User: The target is a CopC domain-containing protein: MRIQSSTFFVIPLLLLLASGEAGAHATLDHAEPRVGNKVASPPHEVTLTFTQKLEPAFSSVTVTGPSGQRVDVGKARVSGNQMSVSVKGVGAGTYHVNWRVLSVDTHTTDGSFTFQVGP

The starting nanobody, numbered sequentially rather than by an antibody scheme, is: QWQLVESGGGLVQAGGSLRLSCTASGFAISDWHMGWYRQTAGNEREWVAWIEISGTLKYADSVKGRFTISRDNAKNTVYLQMNSLKPEDTAVYYCAALRFNEDGSRATLYWGQGTPVTVSS

The two are predicted to dock like this:
């Protein structure tokens, strides 16, 4: 059945935005450090903001440093649609963030991105 | 066919204790993560505690040290022991059962009908 919402997206994604109730999964809206960004020094925290509220007990994030070692410290903290984790700085290079979240709509999503730390 | 039935709610003075029970029928709680949520009027449901299939316990920061979740698989019942109750613990308390599908992409989440708890000052 075709969705009758007026202003949605285009190719080739069928998305319903107008109703606000689309059975959308939580998707990453933005991050700090930003996806793909280069920052001057290692951050002390990575924060992910999602399009939906998250279930805290079943959402997680890991961060690996330039050598592939885990650099996230402690448990992720979830508040509403935001999840954060402390990070130990291990120097310049590419850091990888991997996440998996359970939305309040009972769907899980996962994803990954990088950011760079440089001189 | 499935059902979650909470009991044990009521009126209690600040500093007091209550024990909530949630008995499941139609499925075995040993195969499910079991938990408690609470809700005040006009607000979203707030997570309180989970006991995972593995036995791992998780608590919201607001209740750590005061609330204890436990279960008895033989009775198909999960409990929430609530000590040192405060007026801000006043809410309707809901039992929850959660299980992920095989590839983990979705969860099935069952809710009870709720049991009201009022903590007076």
């Amino acid at each position: 059945m075709r969705i009758q919402s007026s202003t949605f997206f285009v190719i080739p994604l069928l998305l319903l935005l107008a109703s606000g109730e689309a059975g959308a999964h939580a998707t990453l809206d933005h991050a700090e450090p930003r996806v793909g960004n280069k920052v001057a020094s290692p951050p002390h925290e990575v924060t992910l903001t999602f399009t939906q509220k998250l279930e805290p007990a079943f959402s997680s994030v890991t961060v690996t440093g330039p050598s592939g070692q885990r650099v996230d410290v402690g448990k992720a903290r979830v508040s509403g649609n935001q999840m954060s984790v402390s990070v130990k700085g291990v120097g310049a290079g590419t850091y990888h963030v991997n996440w998996r979240v359970l939305s309040v709509d009972t769907h899980t999503t996962d994803g990954s991105f990088t950011f760079q730390v440089g001189p | 066919q499935w059902q979650l039935v909470e009991s044990g709610g009521g009126l209690v003075q600040a500093g007091g204790s209550l024990r909530l029970s949630c008995t499941a029928s139609g499925f075995a709680i040993s195969d499910w993560h079991m938990g408690w949520y609470r809700q005040t009027a006009g607000n979203e449901r707030e997570w309180v505690a989970w006991i995972e299939i593995s036995g791992t316990l998780k608590y919201a920061d607001s209740v750590k040290g005061r609330f204890t979740i436990s279960r008895d698989n033989a009775k198909n019942t999960v409990y929430l022991q609530m000590n040192s109750l405060k007026p801000e613990d006043t809410a309707v308390y809901y039992c929850a059962a959660l299980r992920f599908n095989e590839d983990g992409s979705r969860a099935t989440l069952y809710w009870g009908q709720g049991t009201p708890v009022t903590v007076s000052s």

Advisor: All structures and binding effects discussed here are computed, not measured.

User: The binder's Ser105, in CDR3, hydrogen-bonds through its backbone to the target's Thr108. Predict the consequence of S105F for target engagement.

Advisor: Probably weaker engagement. No reliable pose emerges, so the new contacts are unknown. A bulky, rigid ring may be hard to fit where the two backbones pair. Ser105 stays.

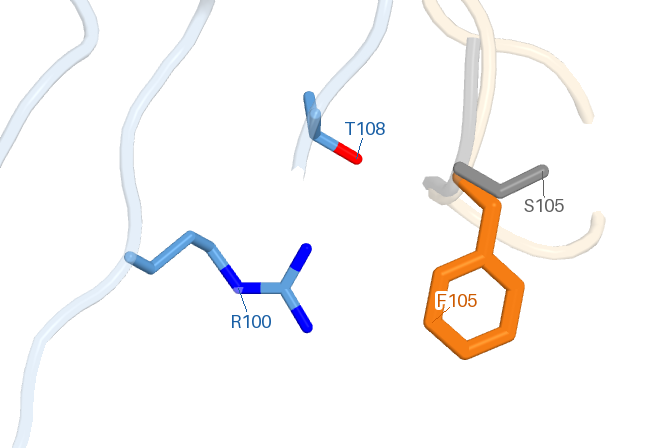
S105F is overlaid near target Arg100 and Thr108, with the old side chain gray, the new one orange and target residues blue. In every panel, a dashed line is a polar contact in that particular model; a bond that most other predictions lack is treated as absent in the text.

User: The binder's Leu98, also in CDR3, rests against target Phe58. Determine whether the L98I design retains, exceeds, or falls short of the binding of the best design so far.

Advisor: It is predicted to fall short, and its placement on the target is uncertain. Isoleucine is just as hydrophobic, but branching nearer the backbone may suit the space beside Phe58 less well.

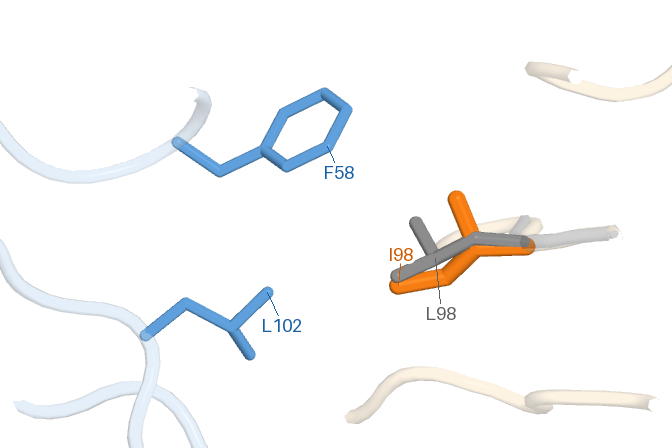
L98I is overlaid beside target Phe58 and Leu102.

User: In CDR2, the binder's Trp50 touches target Ala57 and Phe58. If the W50M design were made, would it lose grip on the target?

Advisor: No, its grip is predicted to tighten. Met50 touches the same residues, so the contacts alone don't explain the gain. A slimmer, flexible side chain may settle more easily against this hydrophobic stretch of loop. W50M is carried forward.

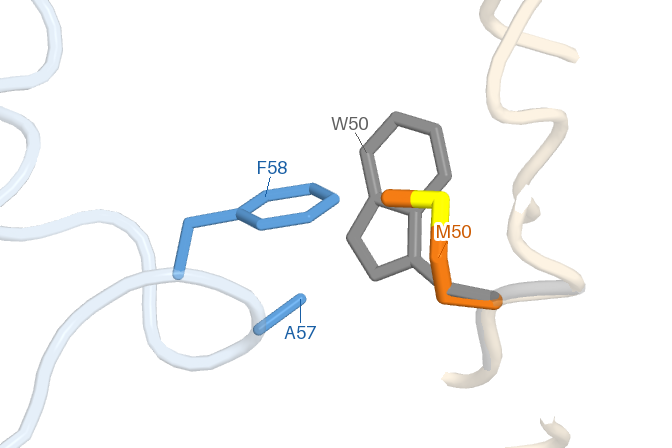
W50M is overlaid beside target Ala57 and Phe58.

User: Back at Leu98, which lies against target Phe58, how would binding shift if the binder took on L98E?

Advisor: It would likely weaken greatly. There is no dependable pose to inspect, but glutamate would presumably bring a negative charge beside a hydrophobic patch and near the target's own acidic Glu55.

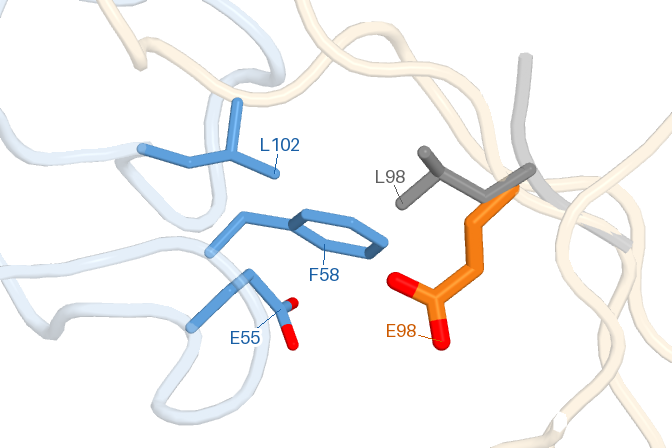
L98E is overlaid near target Glu55, Phe58 and Leu102.

User: The binder's Phe100, in CDR3, contacts target Phe58, Leu102 and Thr108. So if I introduce F100M, does binding go down?

Advisor: Yes, predicted binding drops sharply. The design cannot be placed with confidence. A flexible chain probably cannot replace the broad, flat ring that spans those target residues.

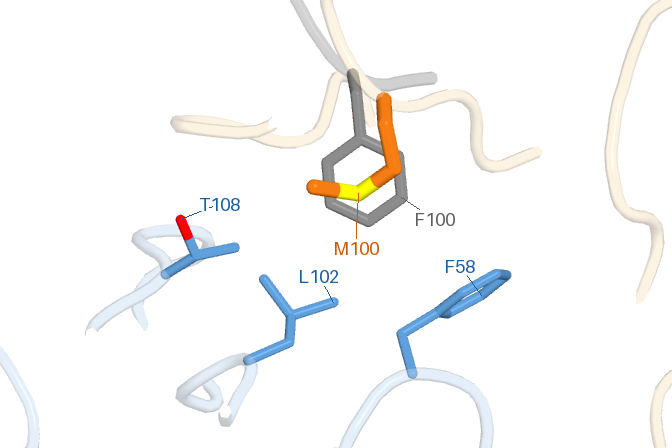
F100M is shown with target Phe58, Leu102 and Thr108.

User: Further along CDR3, the binder's Leu109 touches target Thr106. Does the L109R design bind less well than the best design so far?

Advisor: No, it is predicted to bind better. Arg109 still touches Thr106, and adds a salt bridge to target Glu55 and a hydrogen bond to the backbone of target Val104. Its long stem apparently preserves the packing while its charged tip reaches polar partners that leucine cannot use. L109R is kept alongside W50M.

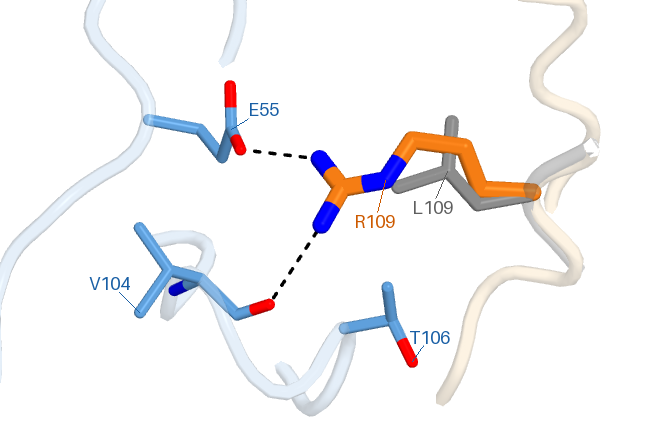
L109R is overlaid near target Glu55, Val104 and Thr106.

User: With the binder's Arg109 now engaging target Glu55, Val104 and Thr106, predict the consequence of R109W.

Advisor: Probably much weaker engagement. Trp109 lies against Glu55 and Thr106 but forms neither the salt bridge nor the bond to Val104. The binder's Tyr37 also stops packing against Glu55, and its Ala107 loses a backbone hydrogen bond to Thr106. The large ring seems to disturb its neighbors as well as removing the charge.

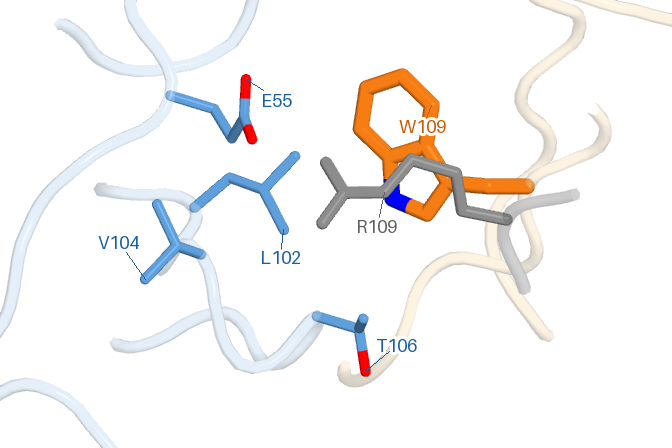
R109W is shown with target Glu55, Leu102, Val104 and Thr106.

User: The binder's Ser105 bonds to target Thr108 through its backbone. Determine whether S105K retains, exceeds, or falls short of the binding of the best design so far.

Advisor: It is expected to roughly retain it. The pose moves, but Lys105 keeps the same hydrogen bonds, probably because they need only the binder's main chain. The edit is not kept.

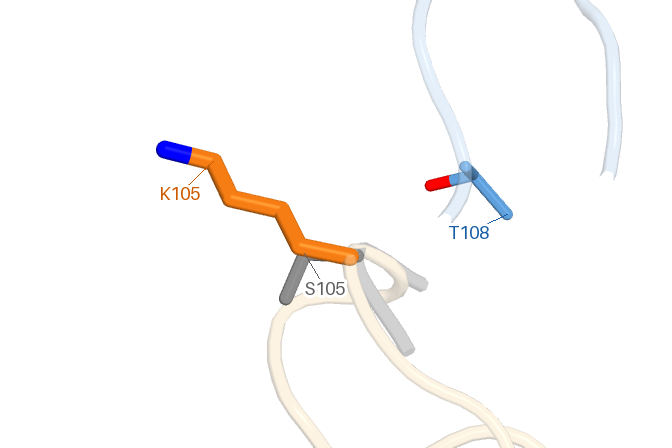
S105K is shown beside target Thr108.

User: The binder's Phe100 spans target Phe58, Leu102 and Thr108. If the F100V design were made, would it lose grip?

Advisor: Yes, its modelled grip loosens. Val100 touches Phe58 and Thr108 but misses Leu102, and the binder repositions. Its His33 trades target Phe58 for Ala57, its Lys58 bonds to the backbone of target Pro56, and its Leu98 reaches Leu102. Meanwhile its Trp47 leaves Ala57 and its Met50 leaves Phe58. Valine is probably too short to bridge the patch.

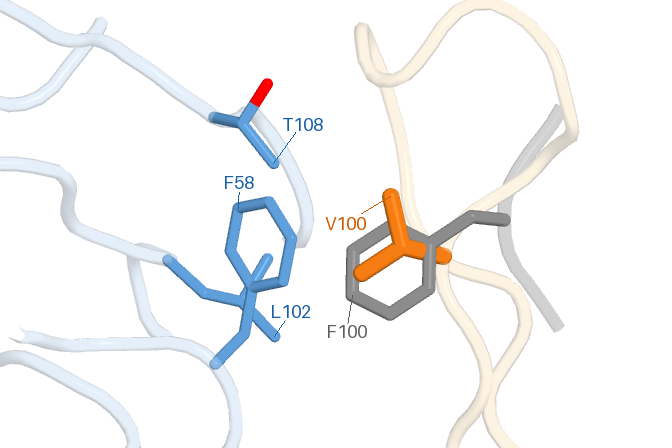
F100V is shown with target Phe58, Leu102 and Thr108.

User: Given the backbone pairing of Ser105 with target Thr108, how would binding shift if the binder took on S105T?

Advisor: It would probably stay about the same. Thr105 makes the same backbone hydrogen bonds, and its extra methyl group appears neither to help nor to obstruct. Serine remains.

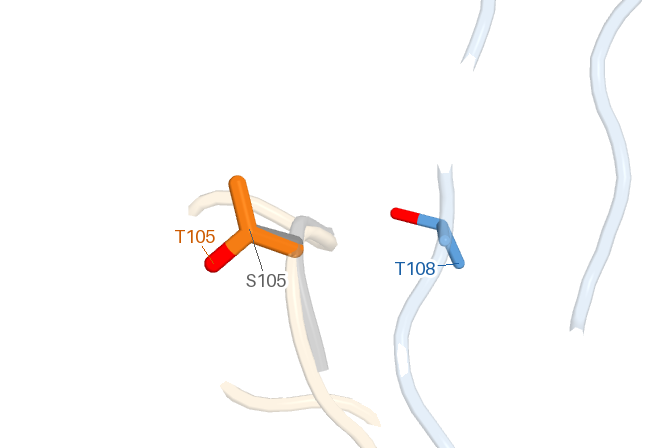
S105T is shown beside target Thr108.

User: The ring of the binder's Phe100 meets target Phe58, Leu102 and Thr108. So if I introduce F100W, does binding go down?

Advisor: Yes, it drops steeply in the prediction. Trp100 keeps Phe58 and Leu102 but loses Thr108, and the binder's Ser105 gives up a backbone hydrogen bond to that threonine. Being aromatic is evidently not enough, and the larger ring may unsettle the neighboring backbone pairing.

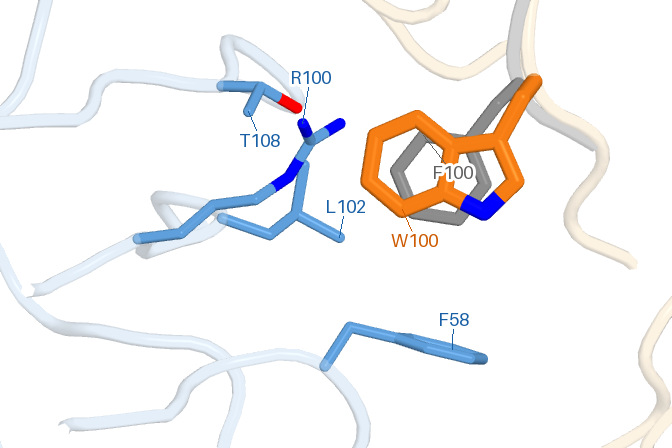
F100W is shown with target Phe58, Arg100, Leu102 and Thr108.

User: F100L replaces that same ring between target Phe58, Leu102 and Thr108. Does this design bind less well than the best design so far?

Advisor: Yes, far less well, by prediction. Leu100 touches only Phe58. The binder moves, bringing its Ala107 against Leu102, while its Trp47 parts from target Ala57 and its Met50 and Glu52 part from Phe58. Phenylalanine's particular shape seems to matter more than hydrophobicity alone, though the contacts don't clearly explain why valine costs less than the other replacements.

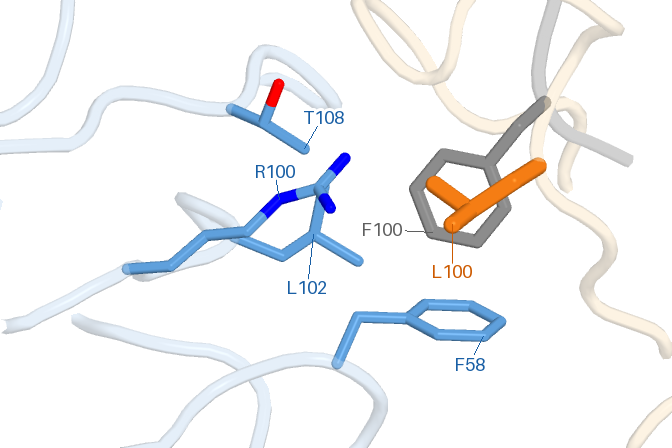
F100L is shown with target Phe58, Arg100, Leu102 and Thr108.

User: The binder's Arg109 pairs with target Glu55, bonds to Val104 and touches Thr106. Predict the consequence of R109H for target engagement.

Advisor: Probably weaker engagement. His109 retains only the Thr106 contact, and the binder's Ala107 loses a backbone hydrogen bond to that residue. Histidine is shorter and mostly uncharged at neutral pH, which likely makes it a poor partner for Glu55.

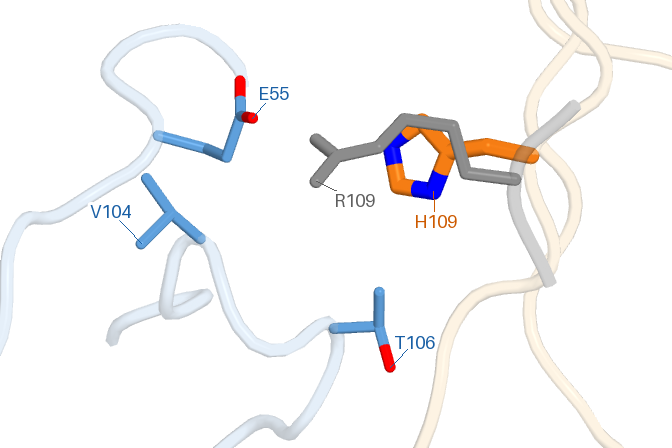
R109H is shown with target Glu55, Val104 and Thr106.

User: The binder's Lys58, in CDR2, rests on target Ala57 and hydrogen-bonds to its backbone. Determine whether K58M retains, exceeds, or falls short of the binding of the best design so far.

Advisor: It is predicted to retain about the same binding. The pose changes, and Met58 keeps the Ala57 contact without the hydrogen bond, suggesting that this bond contributes little overall. Lys58 stays.

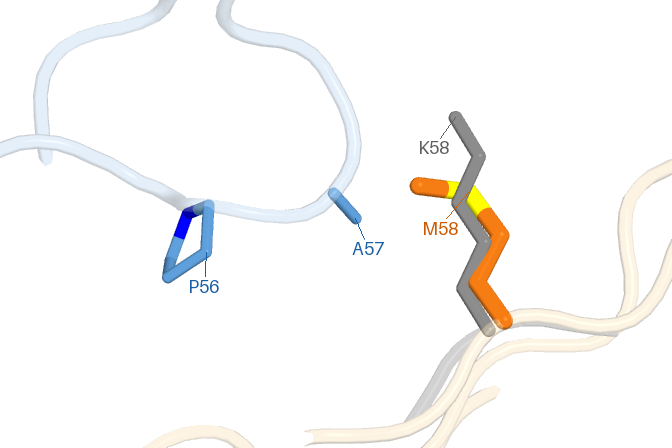
K58M is shown beside target Pro56 and Ala57.

User: Take the binder's Arg109 again, with its links to target Glu55, Val104 and Thr106. If the R109I design were made, would it lose grip?

Advisor: Yes, its grip is expected to loosen. Ile109 touches only Thr106, and the binder shifts so that its Ala107 meets target Leu102. That added packing apparently cannot make up for arginine's salt bridge and hydrogen bond.

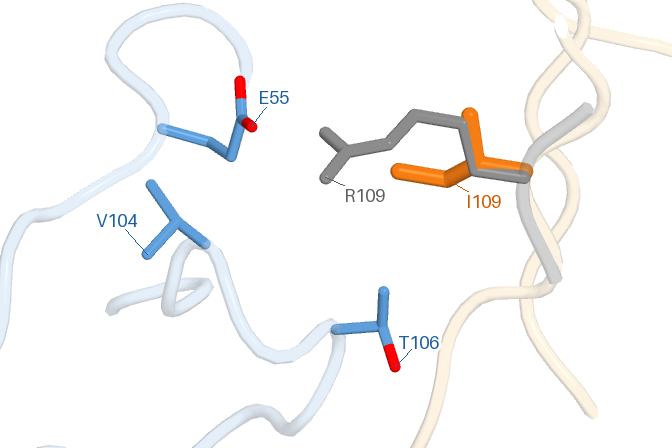
R109I is shown with target Glu55, Val104 and Thr106.

User: Leu98 still sits against target Phe58. How would binding shift if the binder took on L98S?

Advisor: It would likely weaken a great deal. Ser98 still touches Phe58, but in an altered pose. The binder's Ala107 gains target Leu102, while its Glu52 leaves Phe58, its Lys58 stops packing against target Ala57, and its Arg109 loses the bond to target Val104. A small polar side chain probably leaves this hydrophobic space underfilled.

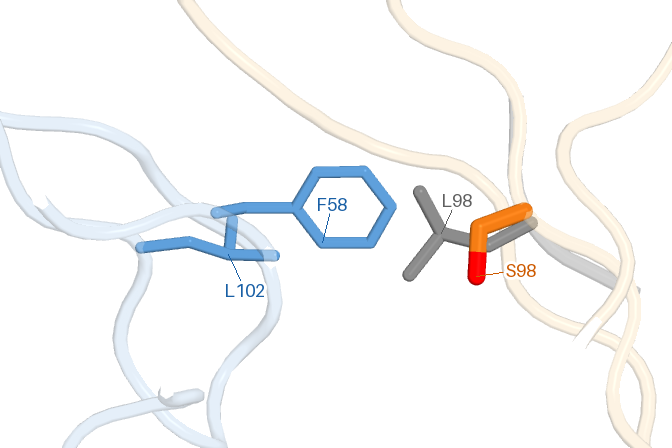
L98S is shown with target Phe58 and Leu102.

User: L98Y also replaces the binder's leucine next to target Phe58. Does that design bind less well than the best design so far?

Advisor: No, it is predicted to bind better. Tyr98 keeps Phe58, reaches target Leu102 and hydrogen-bonds to target Glu55, although the binder's Glu52 loses touch with Phe58. The ring likely fills the hydrophobic space more fully while offering its hydroxyl to the acid at the edge. L98Y is kept.

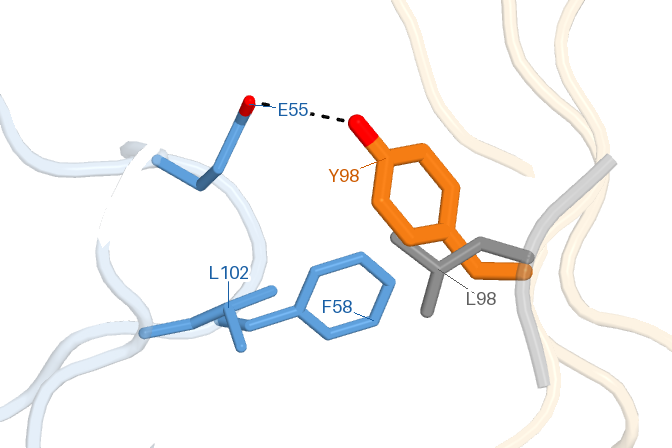
L98Y is shown with target Glu55, Phe58 and Leu102.

User: Which design is best overall?

Advisor: The one combining W50M, L109R and L98Y. It is predicted to bind far better than the starting nanobody, and its interface is modelled with confidence. Its sequence is: QWQLVESGGGLVQAGGSLRLSCTASGFAISDWHMGWYRQTAGNEREWVAMIEISGTLKYADSVKGRFTISRDNAKNTVYLQMNSLKPEDTAVYYCAAYRFNEDGSRATRYWGQGTPVTVSS

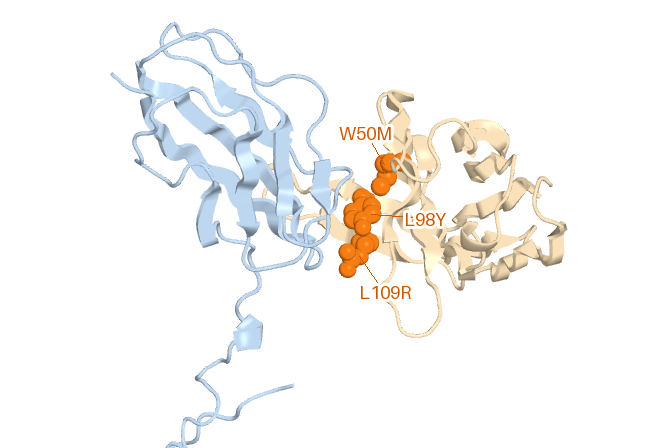
The whole complex shows the target in pale blue and the binder in pale orange, with the side chains from W50M, L98Y and L109R as orange spheres.

User: What does this target want from a binder?

Advisor: The predictions favor closely fitted cover over target Phe58 and Leu102. On the binder, that means phenylalanine at 100 and tyrosine at 98, with methionine preferred to tryptophan at 50, beside target Ala57 and Phe58. They also favor polar partners for target Glu55: a long, positive Arg109 and the hydroxyl of Tyr98.

The binder's backbone from Gly104 to Ala107 bonds to the target strand carrying Thr106 and Thr108, and serine, threonine or lysine serves at 105. Binder position 58 accepts lysine or methionine. Framework residues Tyr37, Glu44 and Trp47 meet target Glu55, Lys53 and Pro56 respectively, though no edit tests their importance.

The predictions disfavor phenylalanine at binder position 105, a small, acidic or beta-branched residue at 98, giving up arginine at 109, and every replacement tried for Phe100.